Designing a minibinder against N-acetyltransferase GCN5 from Gallaecimonas

Target sequence: MLLETPRLTLSPTGPLDRDFFFALQSDPSVMAFVANNRTEAMIEDKFQQACLPWDKTAPQWLSLVVREKASNSPIGLHGFRCNWAHRQAELGFLFAPAFQGQGYAKEATLAIIALARDLGFHKLAAVVTSGNTPSAGLLEKCGFEREGVLKEHFLLNGRWHDDWHYGLLLGQ

Starting binder sequence: QRIRFDLFNFLNQVARYFSKEEQKELAKMVKEFQKAKDEKESFKLMKKIFELFRKYFKKAKDKFTEEDKKEAEKFKKYFEKNQ

All structures and effects on binding described here come from computation, not from experiment.

1. What does N12F/L26E do to the starting design? Prediction: it greatly impairs binding. Binder Asn12 originally rests against target Gly14 and Leu16 and hydrogen-bonds to Asp17 and the Leu16 backbone, while binder Leu26 also packs against Leu16. The variant cannot be placed reliably on the target. Phenylalanine cannot supply those hydrogen bonds, and glutamate puts a charge beside a nonpolar side chain, so either substitution could be responsible.

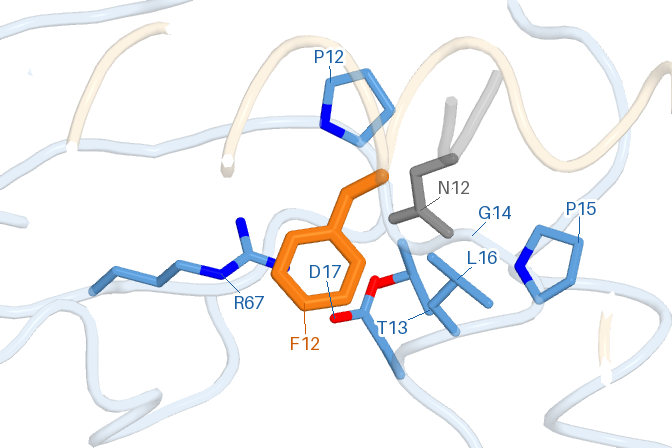
N12F, with the old side chain gray and the new one orange, near target Gly14, Leu16 and Asp17 in blue. These views use one predicted model apiece and draw its polar contacts as dashes; the description keeps to bonds found in a majority of the models.

2. How does N9H/L11M/Q23F compare with the starting design? Prediction: binding is impaired. Binder positions 9 and 11 only graze the target before and after, while Phe23 keeps glutamine's contact with target Pro15 and adds Leu16. Although binder Phe5 gains contacts, Ala15 and Ala27 lose target Leu16, and binder Gln34 loses its hydrogen bond to the target Asn72 backbone. The new ring may crowd out a close fit.

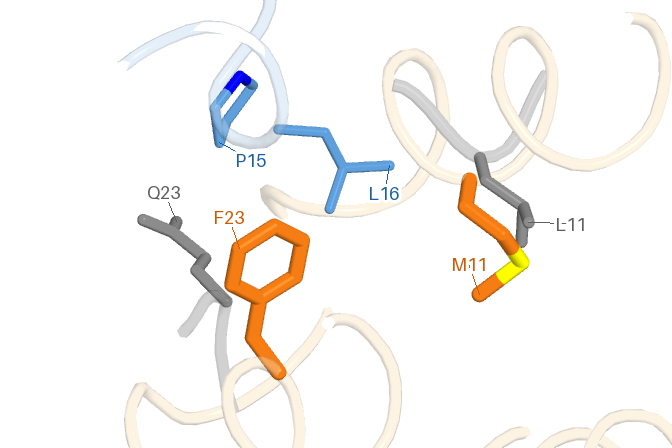
Q23F and L11M near target Pro15 and Leu16.

3. Does K47V, in the binder's third helix, matter? Prediction: binding is essentially unchanged. Neither lysine nor valine makes a lasting target contact here, and the starting design remains the current lead.

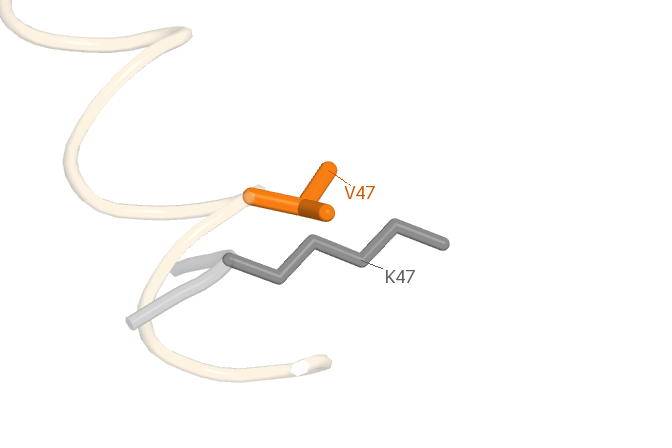
K47V, with no target residue close enough to draw.

4. What follows from L7F/F8L in the first helix? Prediction: the pair improves binding and becomes the current lead. Binder position 7 stays off the interface. Binder Phe8 lies against target Leu16 and Arg67, whereas its replacement only brushes target Asn72. However, binder Leu11 now packs against target Leu16, and binder Gln13 meets target Pro12 and hydrogen-bonds to its backbone. Less bulk at position 8 may let the helix settle differently, though neither substitution is tested alone.

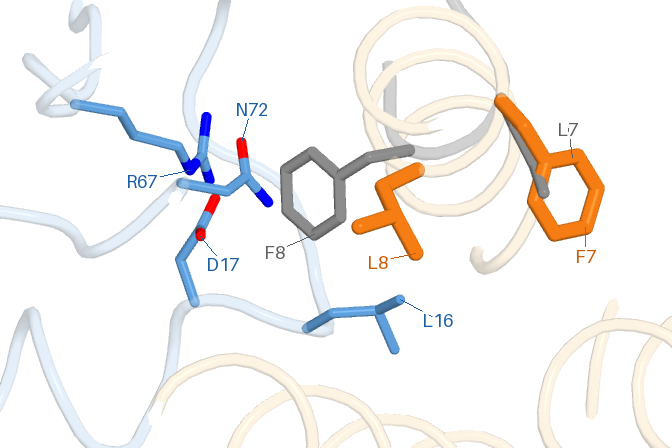
F8L and L7F with target Leu16, Arg67 and Asn72.

5. How does the current lead respond to N9M/L11R? Prediction: binding is severely impaired, and no dependable bound arrangement emerges. In the lead, binder Asn9 skims target Met1 and Ser11, and binder Leu11 sits against target Leu16. Bringing a charged arginine into that nonpolar pairing is a plausible cause, but the methionine may contribute.

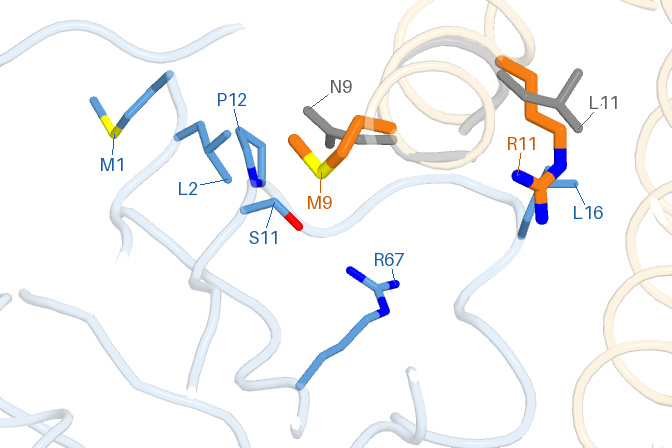
N9M and L11R with target Met1, Ser11 and Leu16.

6. What about L8Q/N12L/A27W? Prediction: this variant sharply impairs binding. Its position on the target is uncertain, so only the old contacts offer clues. Leucine cannot reproduce the side-chain hydrogen bonds of binder Asn12, and tryptophan may be too large where binder Ala27 meets target Leu16. Binder position 8, near target Asn72, also turns polar.

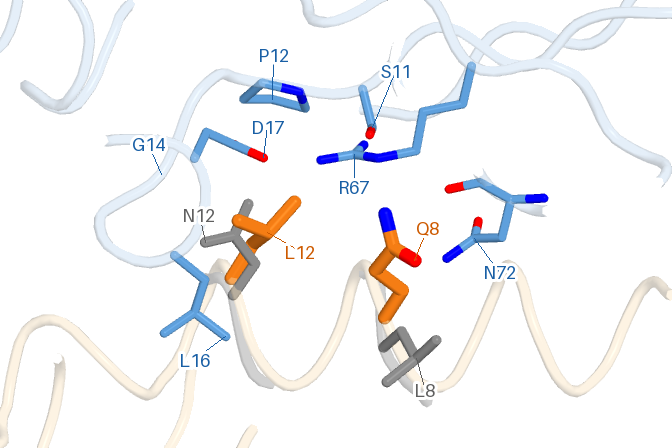
N12L and L8Q near target Leu16, Asp17 and Asn72, with the variant laid onto the earlier design's pose.

7. Does Q1M, at the binder's tip, make a difference? Prediction: binding stays about the same. Neither residue engages the target steadily, and binder Gln13 loses its packing against target Pro12 at no apparent cost. The substitution is not kept.

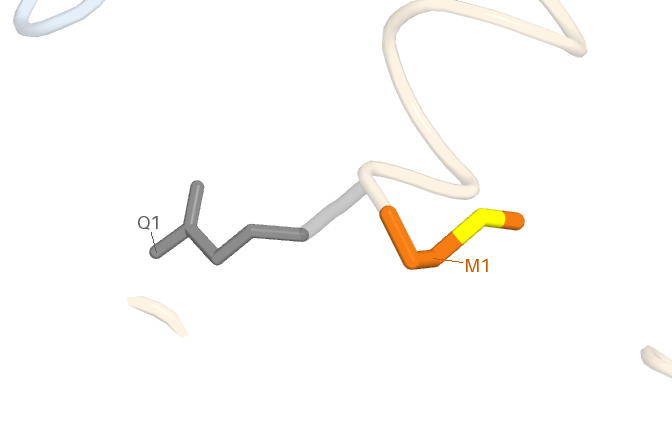
Q1M, with the old binder laid onto the new pose and no target residue close enough to draw.

8. What happens with F5I? Prediction: it improves binding, making this variant the current lead. Binder Phe5 contacts target Thr9 and Asn72; isoleucine keeps Thr9 and exchanges Asn72 for Leu2. A branched hydrocarbon side chain meeting a leucine is a natural hydrophobic match, which may explain the gain.

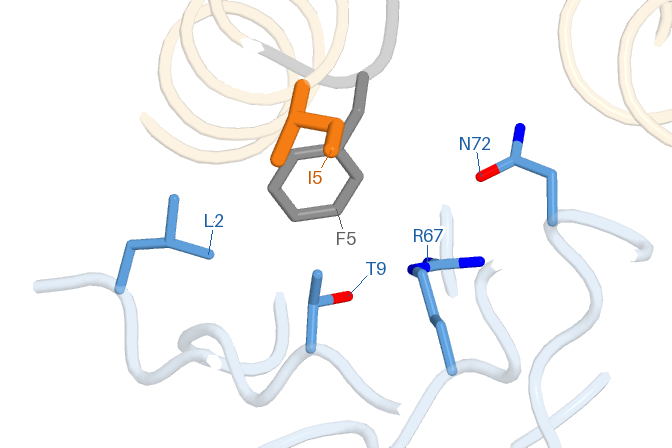
F5I among target Leu2, Thr9, Arg67 and Asn72.

9. How does N9H/K20R/S42K, with one substitution per helix, fare? Prediction: binding improves, and all three are carried into the current lead. Binder position 9 shifts its packing from target Ser11 to Leu2. Two previously uninvolved binder positions now reach across: Arg20 lies against target Arg18 despite their like charges, and the long Lys42 hydrogen-bonds to the target Ala70 backbone. Binder Leu8 also settles against target Asn72, while binder Lys31 loses its salt bridge to target Asp19. The wider reach may help, but no single substitution can be credited.

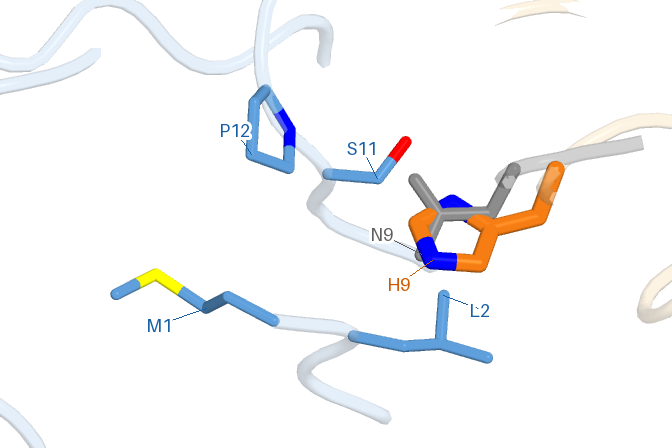
N9H beside target Met1, Leu2, Ser11 and Pro12.

10. What does one extra carbon, through V30I, do? Prediction: it leaves binding much as it is, and the lead stands. Binder Val30 grazes target Asn72, and isoleucine adds only a glancing touch on target Leu16, probably too little to matter.

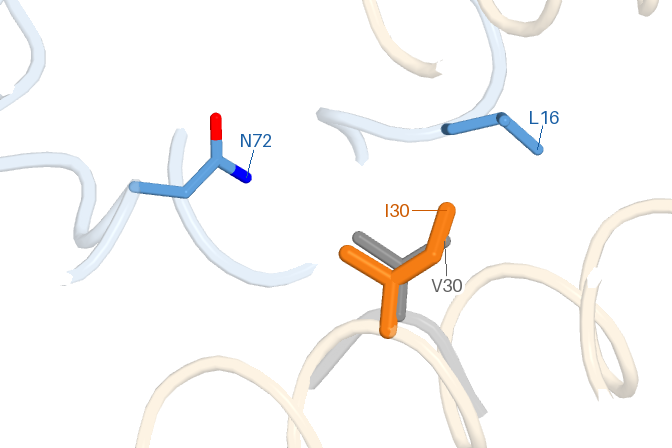
V30I near target Leu16 and Asn72.

11. Does A60H in the third helix affect the complex? Prediction: binding hardly changes. Binder position 60 has no stable target contact with either side chain. A few contacts shift elsewhere, and the substitution is left behind.

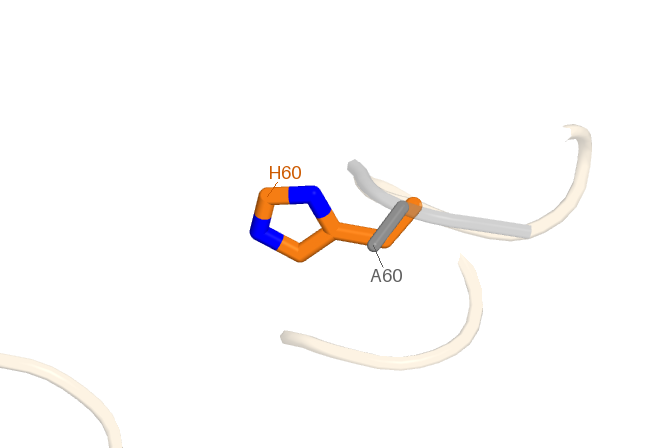
A60H, with no target residue close enough to draw.

12. What is the effect of R2E/L8I? Prediction: the pair impairs binding. Binder Arg2 forms a salt bridge with target Glu4, which a negatively charged glutamate cannot replace. Binder Ile8 touches target Asn72 more lightly than leucine does, and binder His9 loses target Leu2. Both the charge reversal and the looser packing could contribute.

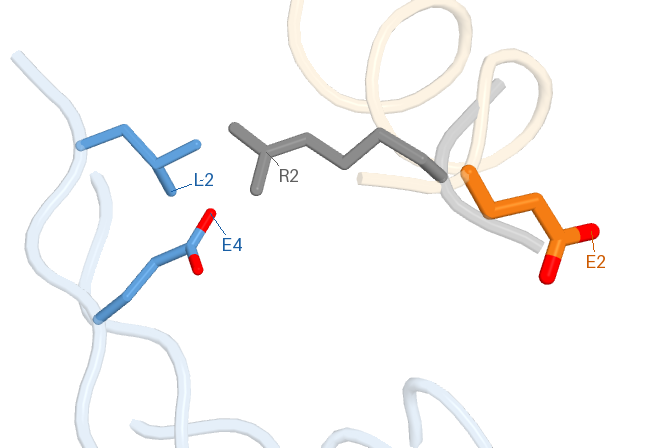
R2E near target Leu2 and Glu4.

13. What does L8Q do on its own? Prediction: binding is greatly impaired. In place of leucine's packing against target Asn72, binder Gln8 hydrogen-bonds to that residue and leans on target Arg67. Other contacts appear too, but binder His9, Leu11 and Lys42 lose their respective holds on target Leu2, Leu16 and Ala70. The new interactions may not repay the cost of taking a polar amide out of water and disturbing the surrounding fit.

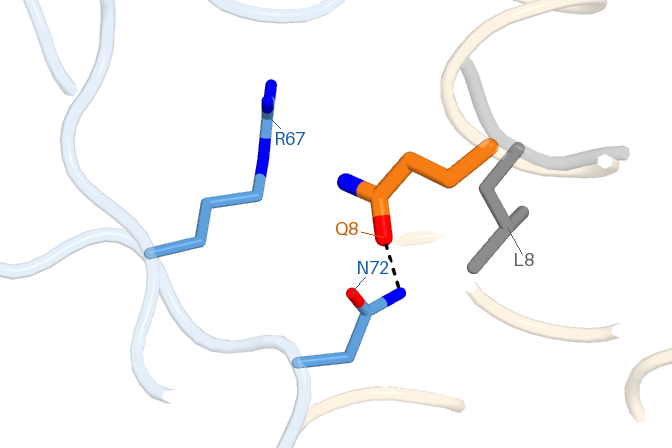
L8Q with target Arg67 and Asn72.

14. How does V30I/M46L compare with the current lead? Prediction: the two bind about equally, so the lead is retained. Binder Ile30 again only brushes target Leu16 and Asn72, and binder position 46 stays off the interface. Changes elsewhere may offset each other: binder Lys31 regains its salt bridge to target Asp19, for instance, while binder Ala27 loses target Leu16.

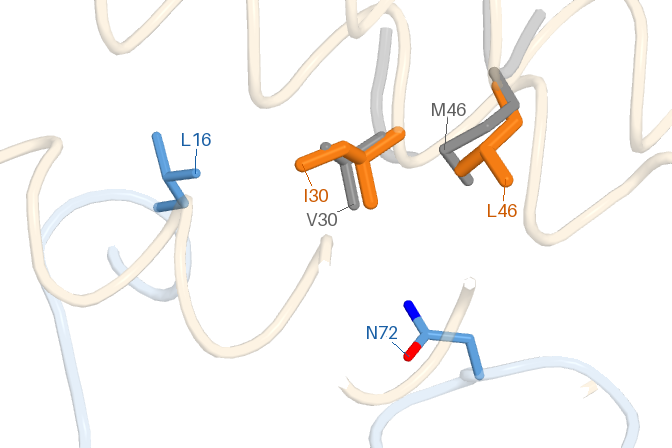
V30I and M46L with target Leu16 and Asn72.

15. What comes of R2Q? Prediction: there is little effect on binding, and it is not carried forward. The binder's salt bridge to target Glu4 becomes a hydrogen bond from Gln2. A neutral donor apparently suffices, suggesting that the setback with R2E/L8I involves more than losing a positive charge.

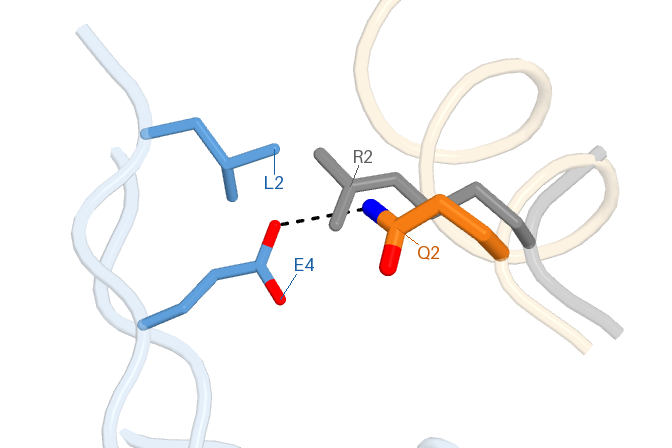
R2Q near target Leu2 and Glu4.

16. Where does R16V/Q34N leave the design? Prediction: binding is roughly level with the current lead. Binder Val16 packs against target Pro15, which arginine only skims. The shorter binder Asn34 keeps the hydrogen bond to the target Asn72 backbone and adds one to its side chain, but gives up target Ser73. Binder Leu8 and Lys42 also lose contacts, perhaps cancelling the gains.

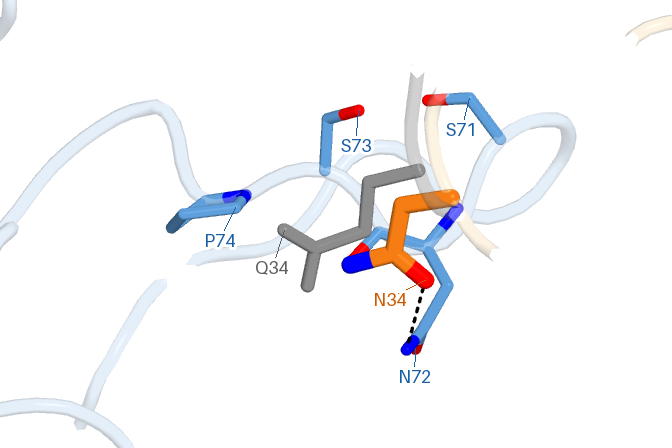
Q34N beside target Ser71, Asn72, Ser73 and Pro74.

The best design overall is variant 9, carrying F5I/L7F/F8L/N9H/K20R/S42K, which together are predicted to improve binding greatly over the start.

Final sequence: QRIRIDFLHFLNQVARYFSREEQKELAKMVKEFQKAKDEKEKFKLMKKIFELFRKYFKKAKDKFTEEDKKEAEKFKKYFEKNQ

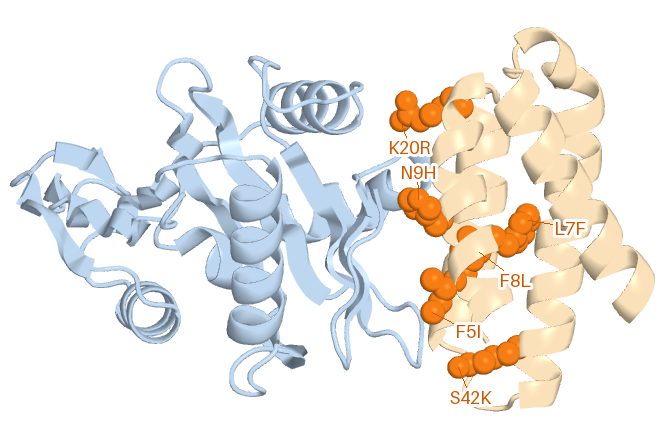
The final complex, with the target pale blue, the binder pale orange and side chains that differ from the start as orange spheres.

The predictions favor a binder that surrounds target Leu16 with small and medium nonpolar side chains: Leu11, Ala15, Leu26 and Ala27. Binder amides supply hydrogen bonds, from Asn12 to target Asp17 and the Leu16 backbone, and from glutamine or asparagine at position 34 to the target Asn72 backbone. Along the binder's first helix, position 2 suits a hydrogen-bond donor for target Glu4, and position 8 strongly prefers leucine to glutamine. Position 5 prefers isoleucine to phenylalanine, although its contacts do not persist in the final model. Binder His9, Arg20 and Lys42 are favored as a group.

Besides glutamine at binder position 8, the predictions disfavor variants that replace Asn12 with a nonpolar residue, put a charge at 11 or 26, place a large ring at 23 or 27, or make position 2 acidic, though each of these is seen only alongside other substitutions. The changes tried at binder positions 1, 30, 46, 47 and 60 offer no predicted advantage.